Designing a minibinder against a DUF1937 family protein

The site on this DUF1937 family protein from Paracoccaceae poses a mixed chemical problem. Tryptophans, leucines and valines offer surface to bury, but they lie among charged side chains and a strand whose backbone can make hydrogen bonds. A binder has to cover the greasy parts while accommodating the polar ones. All structures and binding effects described here are computed, not measured.

Target sequence: PERVAKHAAGLVYVSAPYLEKVQIRGAWRFERSVGCSTEASRERLRLAACGVTTVCPAVDMAEMAHARAALHREDEAPDPLDAAYWRAWSNPLLSAARLIAVPAIPGWDSCALVWRDLRFALTYNLPVHVYGGLE

Starting binder: SHKTLMPKDLDWAADVAKKLEKRAKERLSGKKAGKAKKTTKKIQKVIKKLYKVTDEEEKIDLLNELFDLFNEILNLFQ

Computed backbone of the complex, before any changes:
Amino acid sequence: PERVAKHAAGLVYVSAPYLEKVQIRGAWRFERSVGCSTEASRERLRLAACGVTTVCPAVDMAEMAHARAALHREDEAPDPLDAAYWRAWSNPLLSAARLIAVPAIPGWDSCALVWRDLRFALTYNLPVHVYGGLE
Amino acid sequence: SHKTLMPKDLDWAADVAKKLEKRAKERLSGKKAGKAKKTTKKIQKVIKKLYKVTDEEEKIDLLNELFDLFNEILNLFQ
């Protein structure tokens, strides 16, 4: 987190795993979604404590999925597992970012959406910082 | 543990490095061309390690090195 703070000159995009972690055999699971949101929010709090302003699509996706489930609006909201929808939805946030932070939350290295964010960084020469617990 | 850096993503990164090396040969000269050649060799070595790595701390270090090296070569064109 401290290294991110040293290099952050604006909005930091937190790339955290979601899709692969919140399903069992293709079925979305509420408790796993809460867990993913909690893990990502903990990392956002660590960054906020260092003065870093973040966006984190995994947290936003989880909260919308929770609202969808709580309101029984499955036909009025995107499927929480629709990767193409979430790629398109998050594009403006990714385009606004000055740095991509990848906390090493379990599953970070096997998540397709995390790798999509990393490919964007390579394409547009955007700084990337991957970190574990010791920054 | 698993091939979870998704080999297709590493293949893509290797292809980007090859394209940057070709661009460097076409557009850079002198010290910048030499540095670009050395940097792309380092990128290829890091990618080869990334295909094999299982230790999480080592994955983190290698990915940070990879992105730093890509930044280094892209800055040579500025």

The binder has 78 residues and faces the target with helices 1 and 3 and an N-terminal loop. Below, every residue numbered above 100 belongs to the target. Each variant is built on and compared with the working design, the best so far, which is initially the starting binder.

1. The first edit is F to L at position 67 in helix 3, where the ring rests on the target's L118, L122 and V128. For this variant, the predicted affinity declines. Leucine keeps L122 and V128 but loses L118, so it is probably too small for this hydrophobic patch. F67 stays.

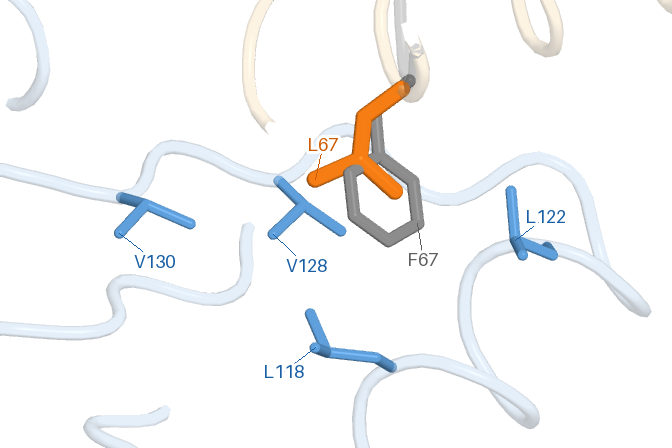
F to L at position 67 beside L118, L122, V128 and V130, with the old side chain gray, the new one orange and target residues blue. Here and below, any dashes link polar atoms that lie close in one sampled model; the description keeps to bonds found in a majority of the models.

2. This variant combines L to A at position 10, N to M at 64 and L to Y at 74. L10 grazes W115, N64 hydrogen-bonds to the V130 backbone, and L74 lies against N125. My guess from the prediction is that the set greatly weakens binding, and it is dropped. The binder shifts, Y74 bonds to the A121 backbone, and M64 cannot make asparagine's hydrogen bond. That loss may matter, but no edit is isolated.

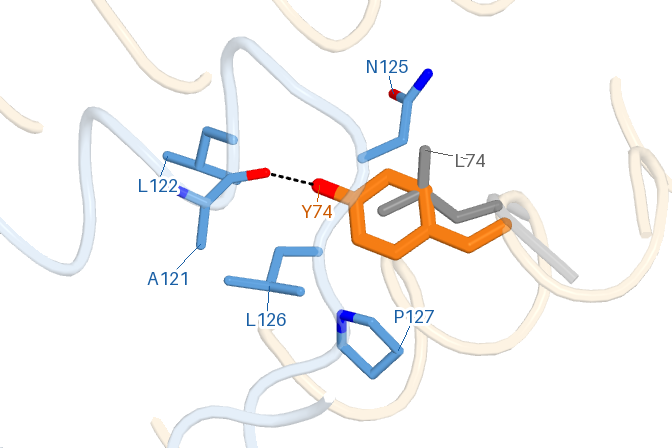
L to Y at position 74 near A121, N125 and L126, with the old binder laid onto the new pose.

3. Next is K to S at position 59, where lysine leans on W108 and forms a salt bridge with D109. Where this edit is made, predicted affinity falls steeply. Serine makes no lasting contact, presumably lacking both the reach to cover the indole and the charge to pair with aspartate. K59 stays.

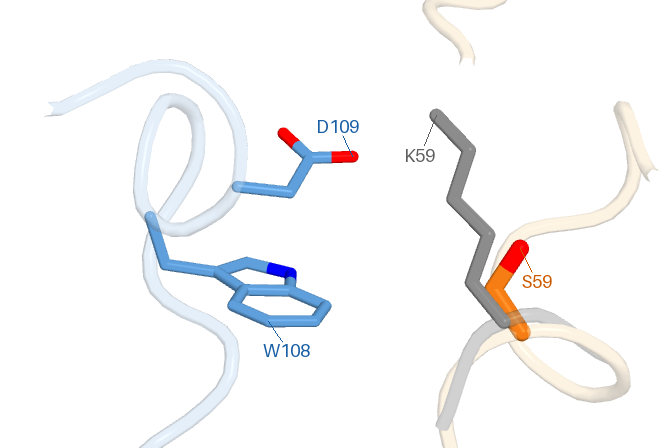
K to S at position 59 beside W108 and D109.

4. Here the edits are D to P at position 9, N to Q at 64 and F to Q at 67. D9 touches W115 and pairs with R119, N64 bonds to the V130 backbone, and F67 covers the hydrophobic patch. The variant's predicted affinity declines sharply, and it is discarded. No reliable binding mode emerges. Proline may disturb helix 1 and glutamine may suit the patch poorly, but I cannot separate the effects.

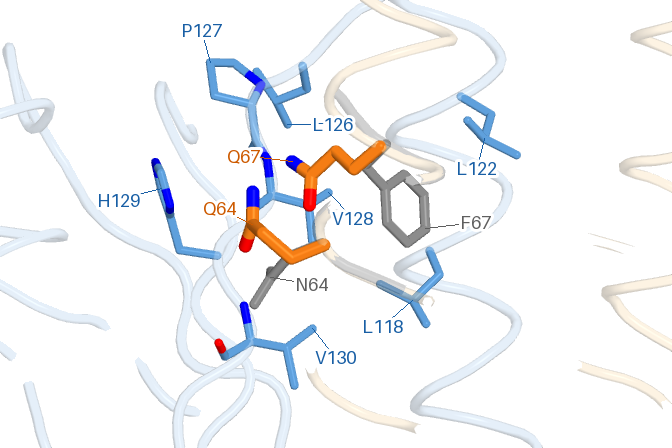
F to Q at position 67 and N to Q at 64 near L118, L122, V128 and V130, laid onto the earlier design's pose.

5. This variant has E to K at position 56, I to L at 60 and F to A at 67. E56 brushes A104 and W108, I60 sits against W108, V130 and Y131, and F67 fills its patch. I expect much weaker binding, so none is kept. The binder's placement is uncertain. Removing the ring could be enough, which leaves the other edits unjudged.

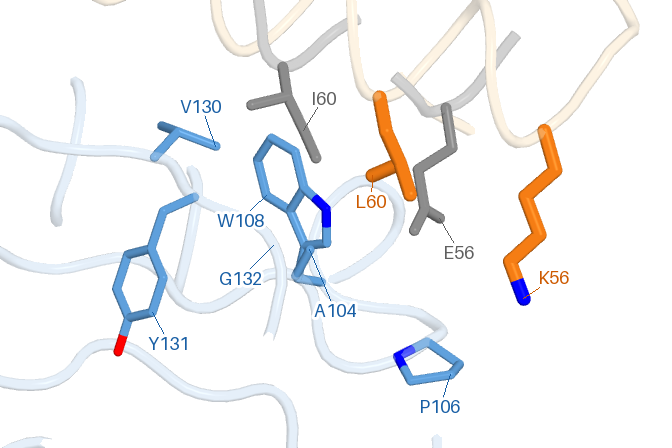
I to L at position 60 and E to K at 56 near A104, W108, V130 and Y131.

6. The edit is L to I at position 74, where leucine contacts N125. With this edit, predicted affinity is essentially preserved. Isoleucine makes the same contact, suggesting that branching matters little at this edge. The working design keeps L74.

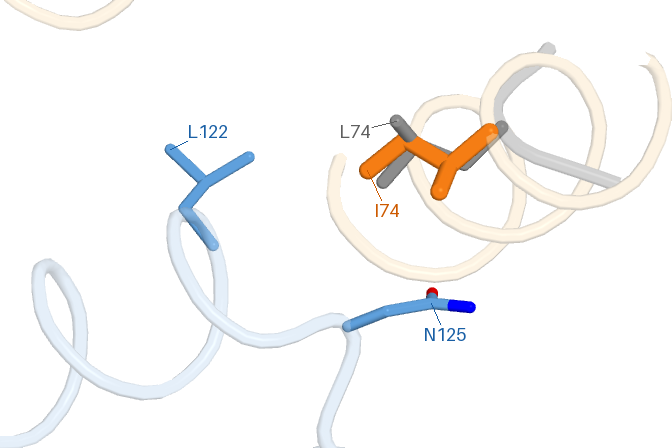
L to I at position 74 beside L122 and N125.

7. Next comes F to H at position 67, exchanging the ring on L118, L122 and V128 for another. For this variant, predicted affinity declines sharply. Histidine leaves both leucines, contacts A121, P127 and V128, and bonds to the backbone of L126 and V128. Those bonds apparently cannot repay the lost hydrophobic burial, and F67 stays.

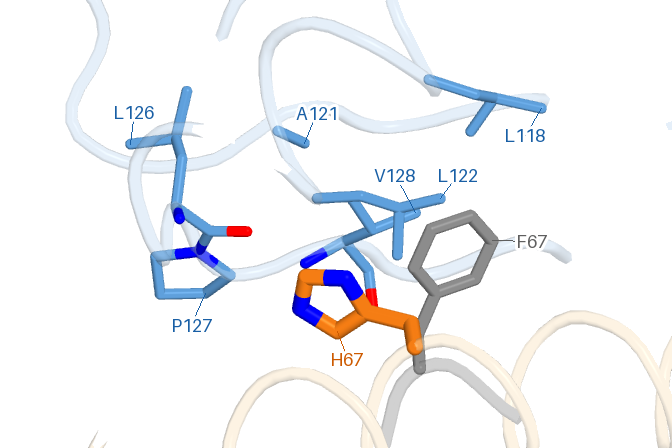
F to H at position 67 near L118, L122, L126 and V128.

8. This edit is I to V at position 60, trimming a carbon from the side chain on W108, V130 and Y131. My guess from the model is that it weakens binding. Valine retains V130 and Y131 but not W108, and probably fills the space less well. I60 stays.

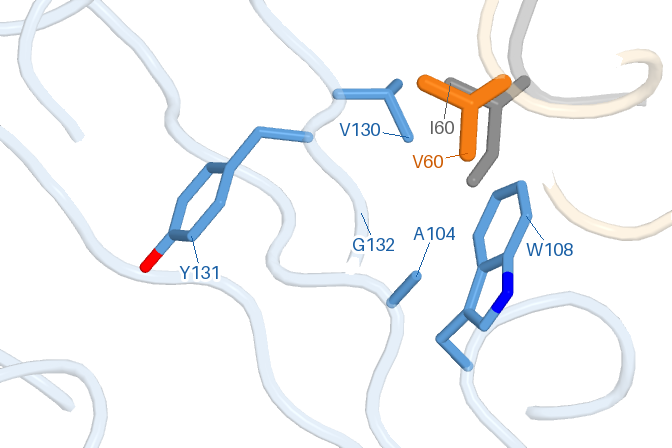
I to V at position 60 near W108, V130 and Y131.

9. Now the edit is F to D at position 67, again facing L118, L122 and V128. Where it is made, predicted affinity plunges, and the variant is rejected. The model finds no dependable placement, likely because a small carboxylate covers little of the patch and is costly to bury.

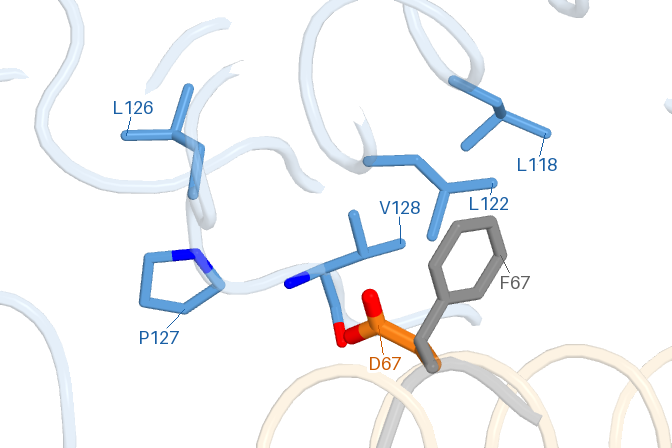
F to D at position 67 near L118, L122 and V128, laid onto the earlier design's pose.

10. This variant carries E to A at position 56, K to G at 59 and N to R at 75. E56 skims A104 and W108, K59 engages W108 and D109, and N75 just reaches N125. Predicted affinity declines steeply, and all three are dropped. No trustworthy complex results. Given variant 3, losing the lysine is my main suspect.

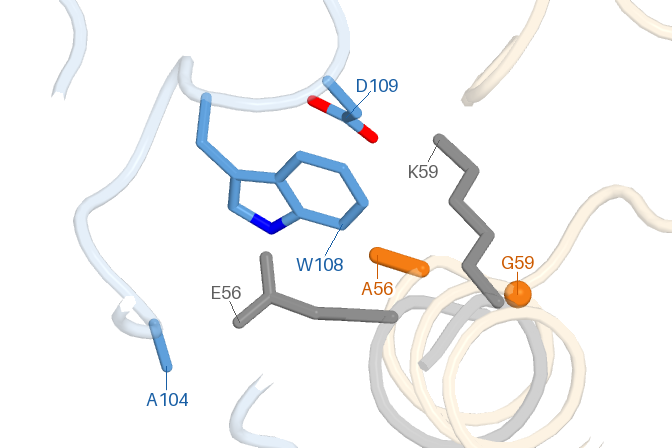
K to G at position 59 and E to A at 56 near A104, W108 and D109.

11. Here we have L to M at position 10, I to F at 60 and F to V at 67. L10 grazes W115, while I60 and F67 cover hydrophobic groups along the target's strand. I expect binding to be far weaker, and the set is discarded. The pose is unresolved. Crowding at 60 and underfilling at 67 are both plausible.

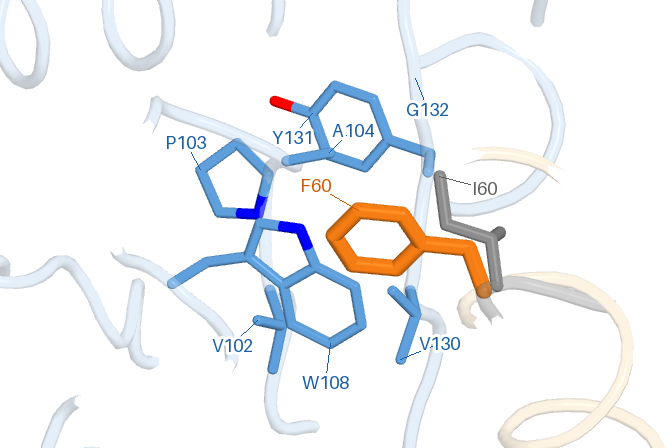
I to F at position 60 near W108, V130 and Y131, laid onto the earlier design's pose.

12. The edits are M to P at position 6, A to S at 13 and F to Q at 67. M6, in the loop, contacts A112 and W115, A13 lightly touches L122, and F67 sits on its patch. With these made, predicted affinity drops heavily, so none is kept. There is no convincing pose. As in variant 4, I suspect the polar residue at 67, though it is not isolated.

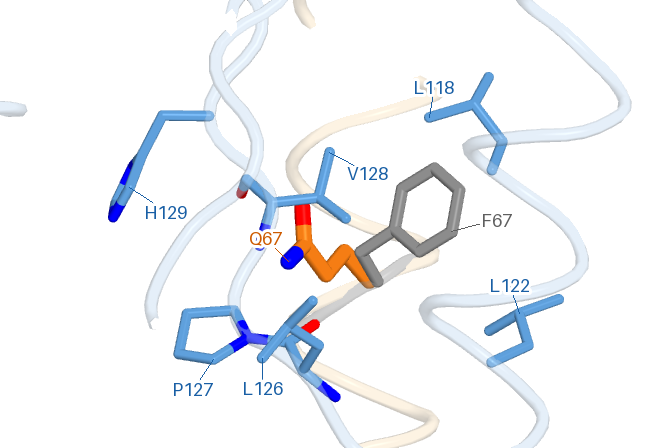
F to Q at position 67 near L118, L122 and V128, laid onto the earlier design's pose.

13. This variant joins L to A at position 10, F to Y at 67 and N to G at 71. L10 brushes W115, F67 covers the patch, and N71 hydrogen-bonds to N125. Its predicted affinity declines greatly, and it is set aside. The binder cannot be placed reliably. A buried hydroxyl or a helix-loosening glycine could each be responsible.

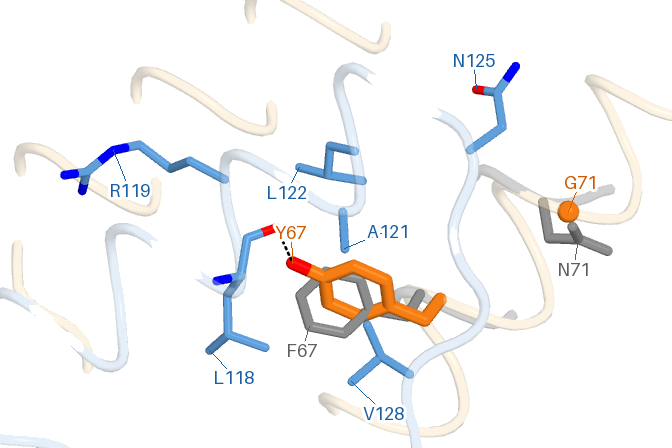
F to Y at position 67 and N to G at 71 near L118, L122, N125 and V128.

14. Next are H to N at position 2, K to Q at 8 and D to N at 9. H2 has no stable contact, K8 skims R119, and D9 touches W115 and pairs with R119. My guess from the prediction is that binding weakens greatly, so the edits are dropped. The binder moves, leaving N9 loosely near L122 and the stretch from N125 to V128. The lost salt bridge may have held helix 1 in register.

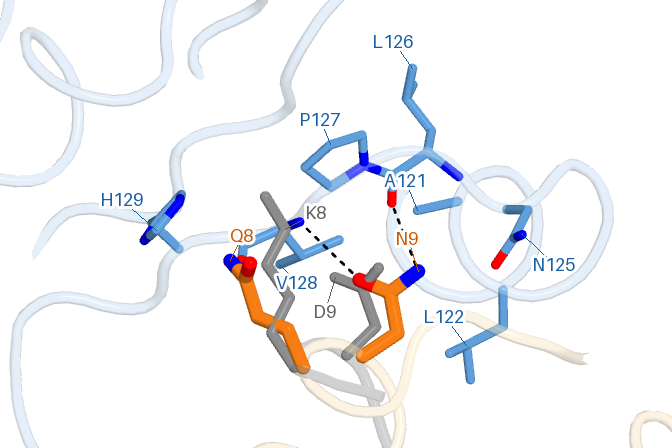
D to N at position 9 and K to Q at 8 near L122, N125 and V128, with the old binder laid onto the new pose.

15. The edit is L to Y at position 10, where leucine only grazes W115. Where it is made, predicted affinity falls sharply. Tyrosine does settle against W115, so the contacts do not explain the result. L10 stays.

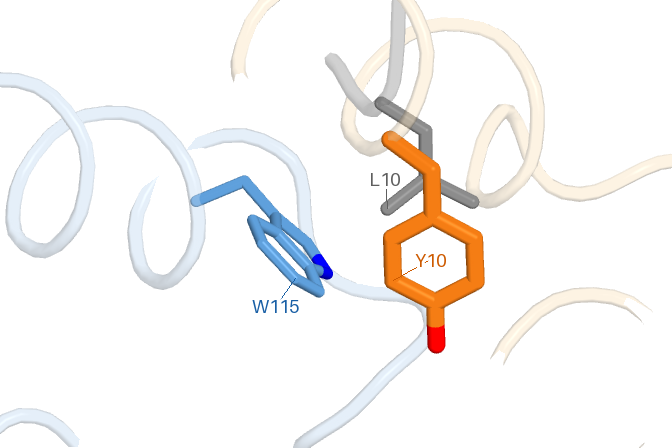
L to Y at position 10 beside W115.

16. This variant has D to E at position 9, A to Q at 13 and E to R at 56. D9 engages W115 and R119, A13 lightly touches L122, and E56 brushes A104 and W108. Predicted affinity improves greatly, and this becomes the working design. E9 keeps both partners, while Q13 skims W115, R119 and L122. R56 forms a salt bridge with E135 and bonds to the backbone of A104 and G133, although I60 loses W108 and L63 loses W115. Replacing an acid with a long cation near E135 is an attractive explanation, but the three edits share the credit.

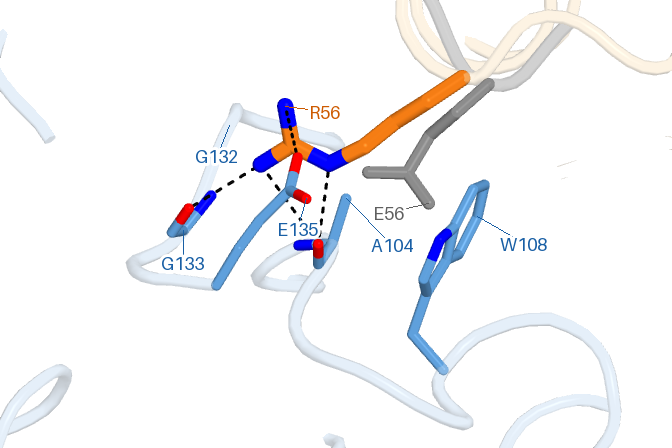
E to R at position 56 near A104, G133 and E135.

17. The edit is V to Y at position 16 in helix 1, where valine scarcely reaches L122. I expect it to strengthen binding, and it joins the working design. Tyrosine lies against L122 and hydrogen-bonds to its backbone, while R56 gains packing on A104 and F67 on V130. The longer side chain probably closes a gap, using both ring and hydroxyl.

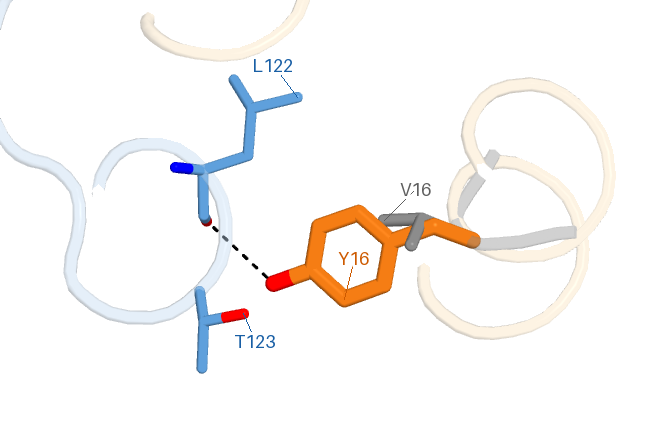
V to Y at position 16 beside L122 and T123.

18. Here the edits are K to G at position 3, L to A at 10 and N to F at 71. Neither K3 nor L10 holds a steady contact in the working design, whereas N71 bonds to N125. With these made, predicted affinity slips, and they are not kept. F71 spreads over A121, L122 and N125 through V128, but the hydrogen bond goes, as do the contacts of L5 with D109 and K59 with W108. The added surface may not repay those losses, though the other edits could contribute.

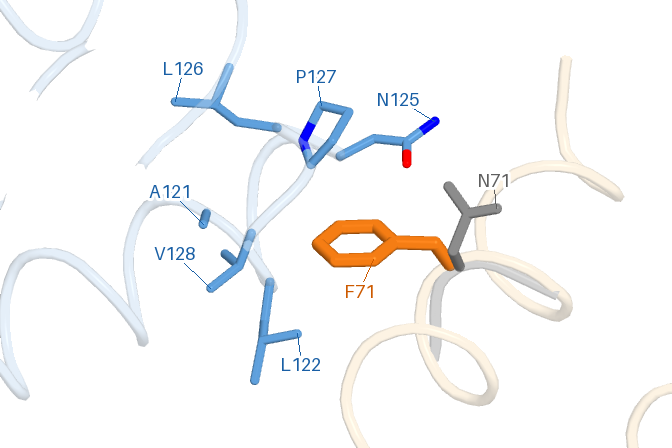
N to F at position 71 near A121, L122, N125 and V128.

The best design overall is variant 17, carrying E9, Q13, Y16 and R56. It has a confidently modelled interface and is predicted to bind far better than the starting binder.

Final binder: SHKTLMPKELDWQADYAKKLEKRAKERLSGKKAGKAKKTTKKIQKVIKKLYKVTDREEKIDLLNELFDLFNEILNLFQ

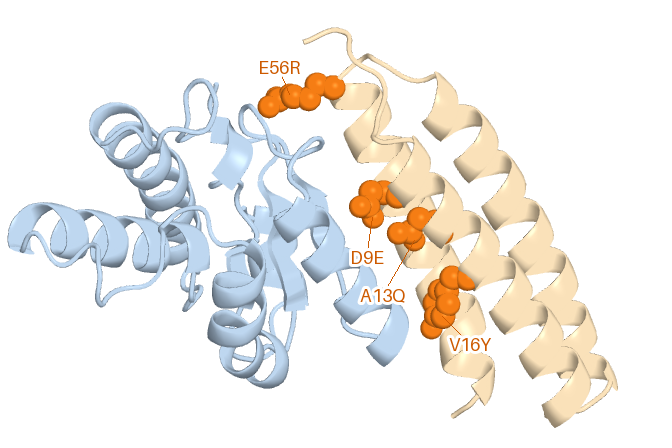
The final complex, with the target pale blue, the binder pale orange and side chains that differ from the start as orange spheres.

Against this target, the predictions favor a hydrophobic center with well-matched polar partners around it. In helix 3, they favor phenylalanine at 67 on L118, L122, V128 and V130, isoleucine over valine at 60, and lysine at 59 for W108 and D109. In helix 1, they favor tyrosine at 16, joining the binder's W12 and F70 around L122. Position 74 accepts leucine or isoleucine.

With less certainty, because these were changed only in combinations, they favor an acid at 9 for R119, arginine at 56 for E135 and nearby backbone, and asparagines at 64 and 71 for the V130 backbone and N125. They argue against a smaller or polar residue at 67, a short neutral one at 59 and tyrosine at 10, and against assuming that an extra contact makes a better binder.